# Mutating a minibinder against a DUF309 protein

The target was a DUF309 domain-containing protein from Alphaproteobacteria.

Target sequence: MSAEALAMSPAFIAGTDFFENGFFWEAHEVWEAVWMACPPNSAEHRFVQALIQLANAELKLAMDKPHAAMRLCAIAEGHLSEAALSGRKDVLGVSVSWLEGAIGQCRDRATKPARSAL

Starting binder sequence: SRFEILYNFLKNKFPGVSEEDLKLIASAVLPLYDFALTHSPKETKKLIKKFLKKFKGKPVYKKVKKYWFKMLDFYFKDQ

Modelled complex:
């Protein structure tokens, strides 16, 4: 499936909506389907892997498991770094710098004292 | 609203299911997810089974059961 078709797919768009509204299980589910449709070793494949791991990290942080969240953020950063080797500023219509920031914010919340905010 | 986002997703995921049943599923999702954040997998499984009783004998039962047990696995299998 082409990168443009994946970016416009209902599954990819729904994953973003779920993530923004705190439905990390559903975001993971729909983005995993997008990931399986990506060409192997593509920037898109790596980028969606980063999104999936960020959703998992956010869930672990919500469950008050900051060590697991930090480990998952590190994995997400690794996938994003691989996606960014292409030199592209956007993948699947999403900014690389935005995803970098989102992972960083999750990691920062996992490292702060008194972090069980609801 | 979070309810409306869930309702619209469930409407597409479970085509042919009545509006009443979709609302019942959606209304249970948020308490279930909140409960899972602070309780054990055993406690959460027990709550899933309690909520599933409302759907016993309905065509949607198997789909809701599969959906919520996949959620349980996702929440608790990762370390």

Every structure and binding effect described here was predicted by computation rather than measured.

## Design 1

Mutating Lys70 to Glu, in the binder's fourth helix, left predicted binding about the same. Both side chains rested against target Trp25, but a salt bridge to target Glu29 became a close pairing of negative charges. That salt bridge apparently contributed little. The starting design remained the running best.

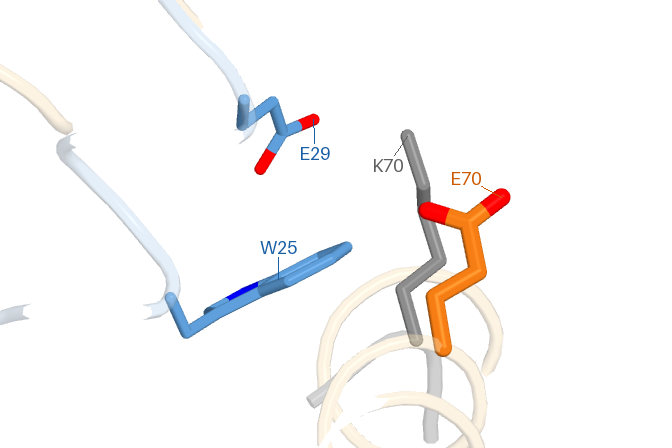
Binder Lys70 (gray) to Glu (orange), with target Trp25 and Glu29 in blue. Throughout, dashed lines are the polar contacts of just the one model drawn; the text goes by what most predictions agree on, which may be fewer bonds.

## Design 2

Leu6 to Lys in helix 1, with Tyr75 to Trp in helix 4, underperformed the running best in silico. Leu6 had touched target Phe23, while Tyr75 had lain against target Leu59 and Met63. The variant could not be placed reliably on the target, so its contacts offered no explanation.

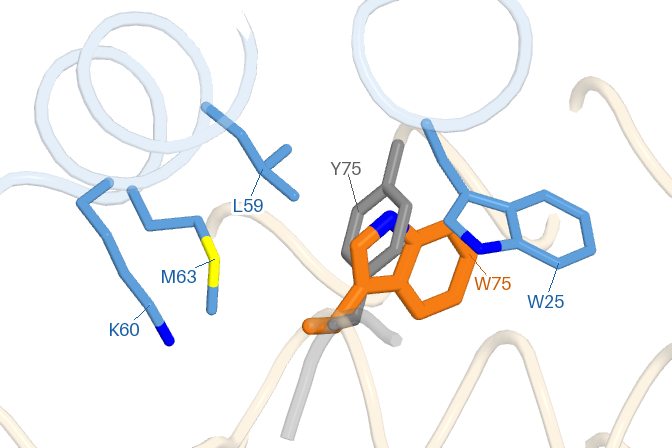
Tyr75 to Trp, with target Trp25, Leu59, Lys60 and Met63.

## Design 3

Combining Leu6 to Phe with Met71 to Leu was predicted to diminish binding. Binder position 6 traded target Phe23 for Phe18 and Glu26, while position 71, in helix 4, stayed against target Trp25. The larger ring may have fitted poorly where leucine had sat, although neither mutation was tested alone.

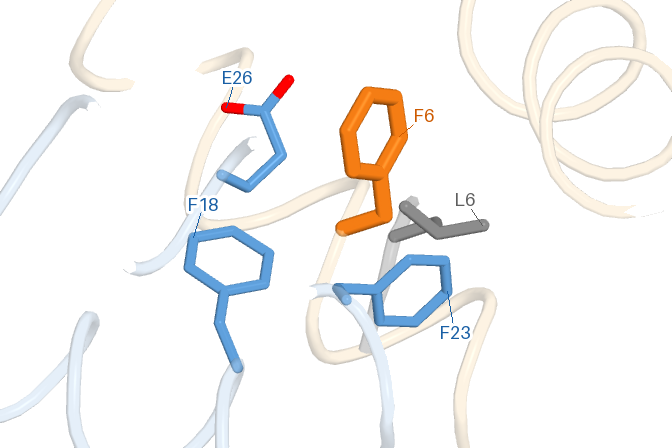
Leu6 to Phe, with target Phe18, Phe23 and Glu26.

## Design 4

Phe74 to Tyr, in helix 4, was predicted to boost binding, and this design became the running best. The ring kept its place among target Trp25, His28, Asn56 and Leu59, and the residue gained a hydrogen bond to Asn56. Since tyrosine adds only a hydroxyl, the likely benefit was satisfying a polar partner without disturbing the existing packing.

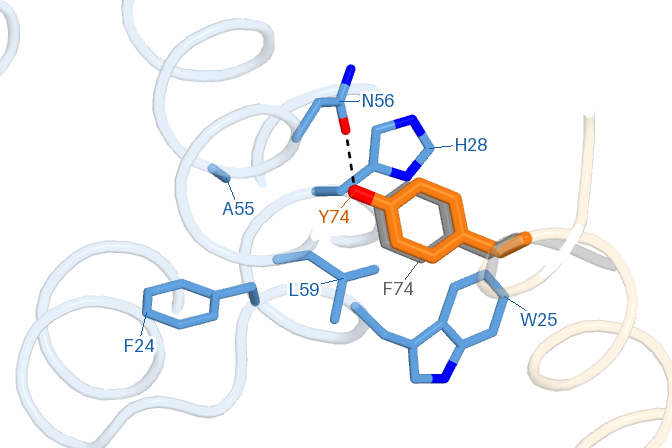
Phe74 to Tyr, with target Trp25, His28, Asn56 and Leu59.

## Design 5

With Arg2 to Lys in helix 1 and Leu37 to Gln in helix 2, the design was expected to be a far weaker binder. In the starting model, Arg2 had touched target Phe23 and hydrogen-bonded to the backbone of target Asn21, and Leu37 had met target Ala62. No dependable binding arrangement emerged. Losing either the guanidinium group or the hydrophobic leucine could have been responsible.

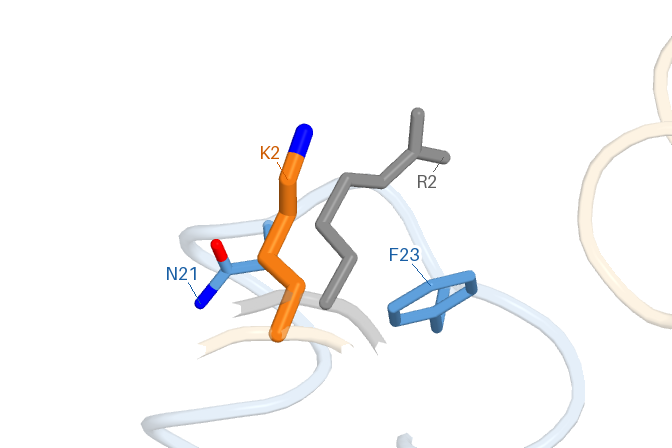
Arg2 to Lys, overlaid on the earlier design's pose, with target Asn21 and Phe23.

## Design 6

Phe9 to Thr in helix 1, together with Tyr74 to Phe, was inferior by the score. Phe9 had spanned target Phe18, Glu26 and Val30, whereas the small threonine reached only Phe18. Position 74 lost its hydrogen bond to target Asn56, and binder Lys70 gained packing against target Glu29. Because this design also undid a favorable mutation, threonine's own effect was unclear.

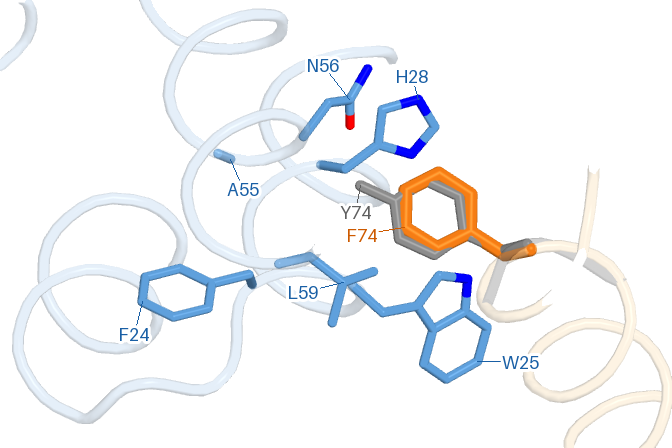
Tyr74 to Phe, with target Trp25, His28, Asn56 and Leu59.

## Design 7

Tyr75 to Ile was predicted to diminish binding sharply. Isoleucine still touched target Leu59 and Met63, but the hydrogen bond from its backbone to target Lys60 was gone. Farther away, binder Phe9 and Tyr33 lost contact with target Glu26, and Tyr33 bonded instead to the backbone of target Gly22 and Phe24. The shorter, branched side chain may have changed how the whole binder sat.

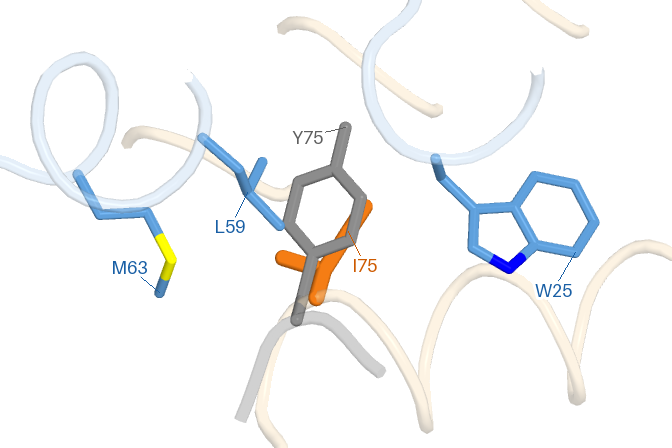
Tyr75 to Ile, with target Trp25, Leu59 and Met63.

## Design 8

Tyr33 to Arg in helix 2, paired with Tyr67 to Asp in helix 4, outperformed the running best in silico, and both mutations were carried forward. Each tyrosine had hydrogen-bonded to target Glu26. Arg33 formed a salt bridge with that glutamate, stayed against target Phe23 and bonded to the backbone of target Gly22. Asp67 sat near the like-charged target Glu29.

Elsewhere, target Glu29 gained a salt bridge with binder Lys13 and a contact with binder Phe9, while binder Leu30 left target Phe23. The new charge pairs plausibly outweighed any repulsion, but neither mutation could be credited separately.

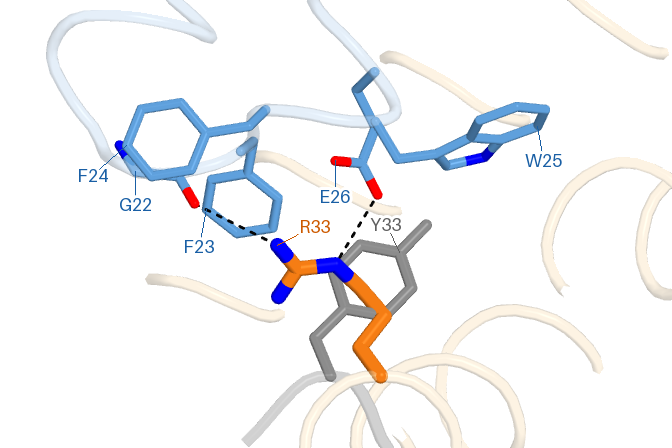
Tyr33 to Arg, with target Gly22, Phe23 and Glu26.

## Design 9

Phe9 to Tyr plus Arg33 to Gln was superior by the score and became the running best. Tyr9 retained target Phe18, Glu26 and Val30 but no longer touched Glu29. Gln33 replaced arginine's salt bridge and other contacts with a hydrogen bond to target Glu26, and binder Leu30 returned to target Phe23. Tyrosine may suit this partly hydrophobic, partly acidic patch, though the contacts did not clearly explain the gain. The salt bridge from position 33 was evidently dispensable here.

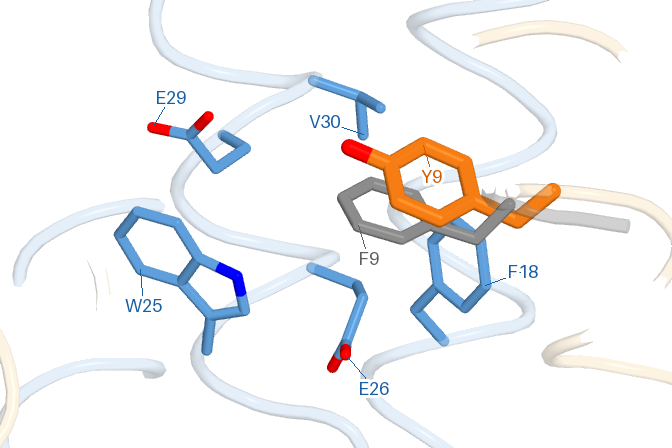
Phe9 to Tyr, with target Phe18, Glu26, Glu29 and Val30.

## Design 10

Lys77 to Ala and Asp78 to Asn, in the binder's C-terminal tail, gave a design expected to bind far more weakly. Ala77 gained a hydrogen bond from its backbone to target Lys60, where lysine had made no lasting contact. Asn78 lost aspartate's glancing contacts with target Lys60, Ala68 and Arg71. Removing a negative charge near those basic residues may have mattered, but such faint contacts hardly explained so large a drop.

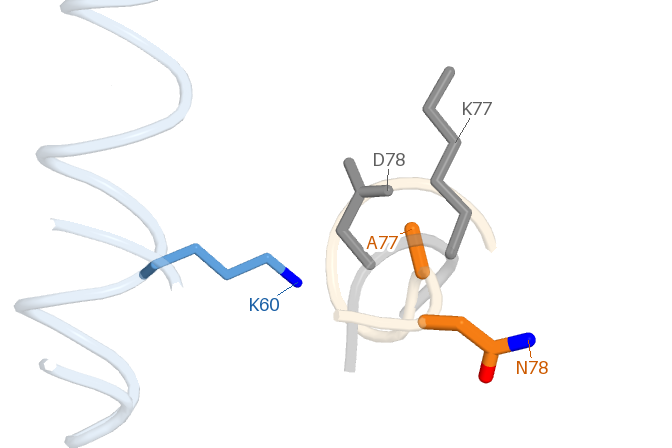
Lys77 to Ala and Asp78 to Asn, with target Lys60.

## Design 11

Tyr75 to Thr with Lys77 to Ala underperformed badly in silico. Thr75 kept target Met63 and the backbone hydrogen bond to target Lys60 but lost Leu59, while position 77 had no stable partner before or after. Binder Lys70 also left target Trp25, and binder Tyr9 gained a hydrogen bond to target Glu29. The missing ring at position 75 was a plausible cause.

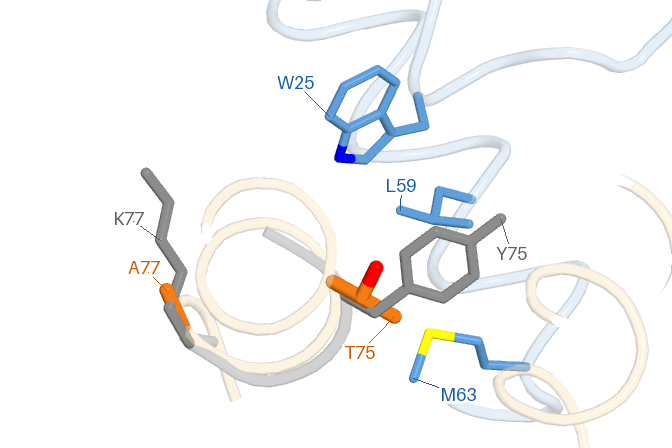
Tyr75 to Thr and Lys77 to Ala, with target Trp25, Leu59 and Met63.

## Design 12

Lys70 to Arg was about level with the running best by the score and was not kept. Arginine preserved the contact with target Trp25 and the salt bridge to target Glu29, and the backbone of binder Gln79 bonded to target Arg71. Together with the earlier glutamate, this suggested that charge at position 70 mattered little.

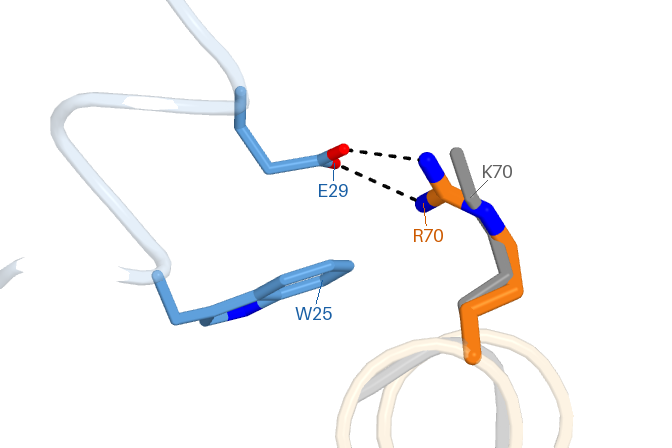
Lys70 to Arg, with target Trp25 and Glu29.

## Design 13

Tyr9 to Glu and Tyr75 to Asn together were predicted to diminish binding. Glu9 kept target Phe18 but exchanged Glu26 and Val30 for Ala14 and the like-charged Asp17. Asn75 held target Lys60 and Met63, yet both it and binder Tyr74 lost target Leu59. Helix 1 appeared to shift, as binder Ile5 left target Phe18 and binder Asn12 reached target Pro10 and Ala14. The new contacts probably could not replace the aromatic packing.

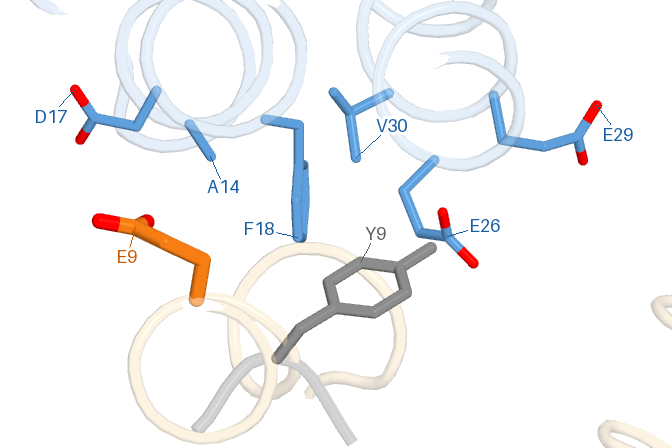
Tyr9 to Glu, with target Ala14, Asp17, Phe18, Glu26 and Val30.

## Design 14

The design carrying Ile5 to Gln and Ala36 to Gly was far inferior by the score. Ile5, in helix 1, had nestled against target Phe18, Asn21 and Phe23, while Ala36, in helix 2, had only grazed target Met63. The variant's placement was uncertain. Glutamine may have suited the aromatic patch poorly, or glycine may have loosened its helix.

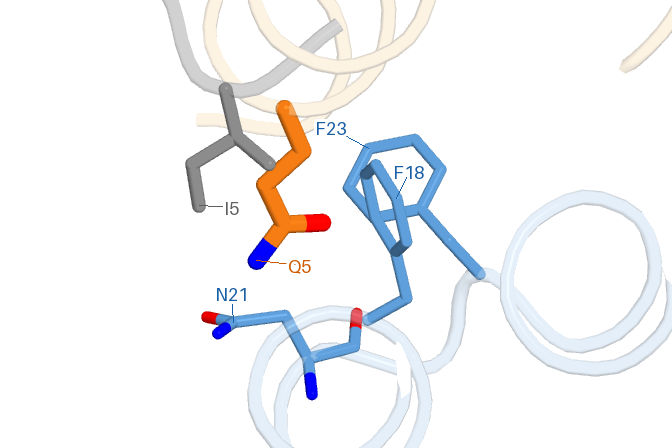
Ile5 to Gln, overlaid on the earlier design's pose, with target Phe18, Asn21 and Phe23.

## Design 15

Mutating Tyr9 to His and Ala36 to Glu was expected to give a much weaker binder. Again, no trustworthy complex was obtained. Histidine offers less surface to target Phe18 and Val30, and glutamate could bring bulk and charge near target Met63, but both explanations remained conjecture.

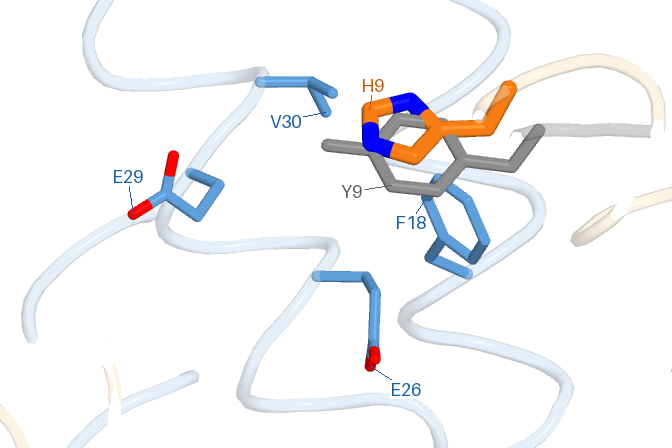
Tyr9 to His, with target Phe18, Glu26, Glu29 and Val30.

## Design 16

Asp67 to Leu with Met71 to Trp underperformed in silico. Leu67 removed the negative charge beside target Glu29 and just brushed target Trp25, which Trp71 contacted as methionine had. These contacts did not explain the loss. Tryptophan may have been too bulky, and relieving the apparent repulsion was not enough to improve the design.

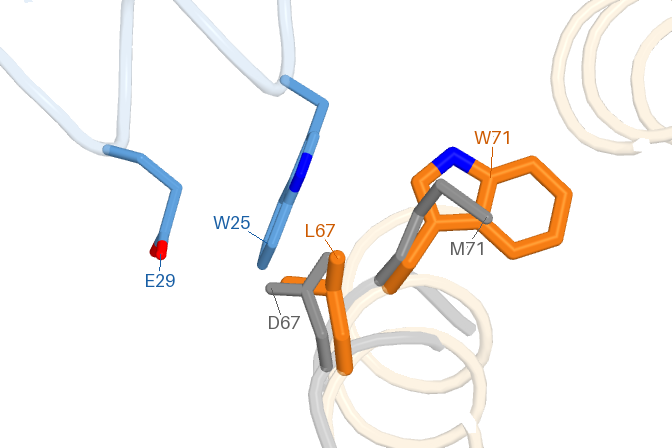
Asp67 to Leu and Met71 to Trp, with target Trp25 and Glu29.

## Design 17

Tyr75 to Trp alongside Asp78 to Glu was predicted to diminish binding greatly. Trp75 kept target Leu59 and the backbone hydrogen bond to target Lys60 but lost Met63, and Glu78 found no lasting partner. Among other shifts, binder Ile5 left target Phe23 and binder Lys70 lost its salt bridge. Since aromatic character and charge were both conserved, side-chain size and shape probably mattered at one or both sites.

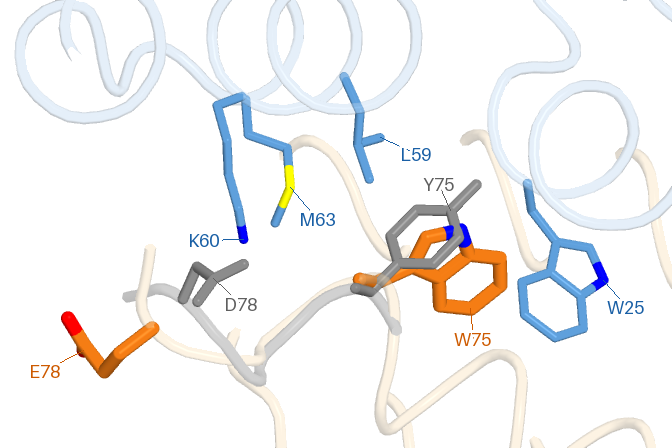
Tyr75 to Trp and Asp78 to Glu, with target Trp25, Leu59, Lys60 and Met63.

## Design 18

Leu37 to Trp combined with Tyr75 to Lys was greatly inferior by the score. The original residues had covered target Ala62, Leu59 and Met63, and the variant had no well-defined position on the target. Either extra bulk or a new charge could have disrupted the fit to this hydrophobic stretch.

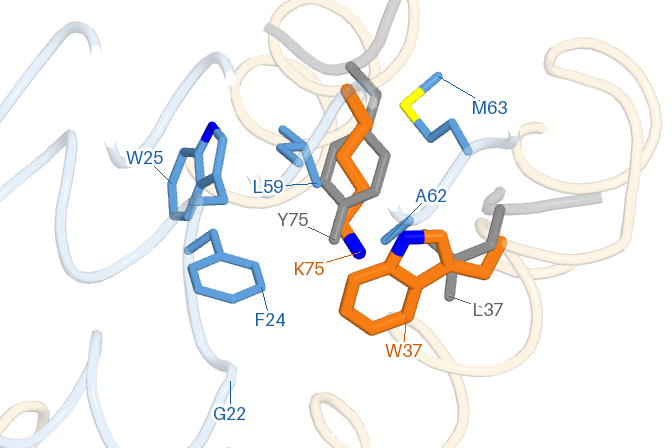
Leu37 to Trp and Tyr75 to Lys, with target Trp25, Leu59, Ala62 and Met63.

## Design 19

On its own, Tyr75 to Thr was expected to make a far weaker binder. Threonine retained target Met63 and the backbone hydrogen bond to target Lys60 but again missed Leu59. This mutation was therefore enough for a large predicted loss without Lys77 to Ala, probably because threonine could not fill the ring's space.

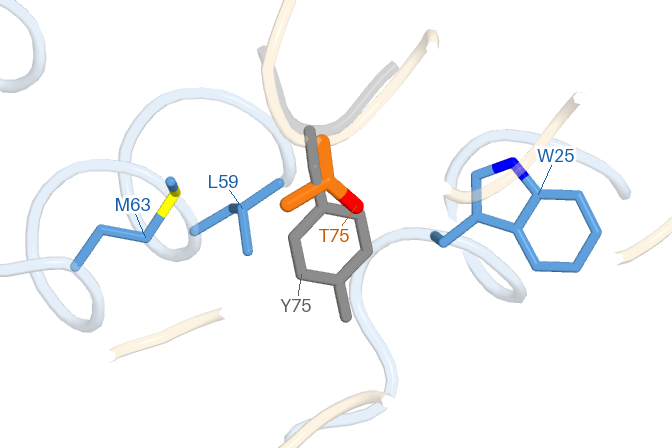
Tyr75 to Thr, with target Trp25, Leu59 and Met63.

## The overall best and what the predictions favored

Design 9 was the overall best, far superior to the start by the score, with a confidently predicted interface. Relative to the start, it carried Phe9 to Tyr, Tyr33 to Gln, Tyr67 to Asp and Phe74 to Tyr.

Final binder sequence: SRFEILYNYLKNKFPGVSEEDLKLIASAVLPLQDFALTHSPKETKKLIKKFLKKFKGKPVYKKVKKDWFKMLDYYFKDQ

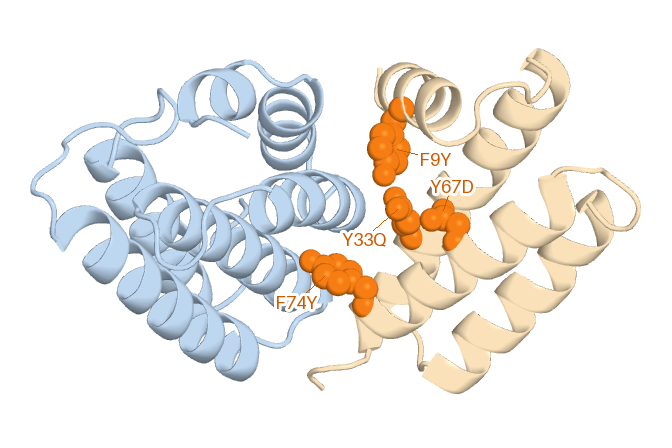
The final complex, with the target pale blue, the binder pale orange and side chains that differ from the start as orange spheres.

The clearest preference was for neighboring tyrosines in the binder's fourth helix. Tyr74 fitted among target Trp25, His28 and Leu59 while hydrogen-bonding to Asn56. Tyr75 covered target Leu59 and Met63 while its backbone bonded to Lys60, a combination no replacement was seen to reproduce. Binder position 70, against target Trp25, tolerated either charge.

Elsewhere the evidence came from paired mutations and was less certain. The predictions favored a large aromatic residue at binder position 9, over target Phe18 and Val30, and a hydrogen-bond donor at position 33 for target Glu26. They also favored retaining the binder's aliphatic Ile5, Leu6 and Leu37, along with Arg2, Ala36, Met71 and Asp78. By these predictions, the changes to avoid were replacing Tyr75, shrinking position 9, and putting polar or charged side chains at the binder's aliphatic contact sites.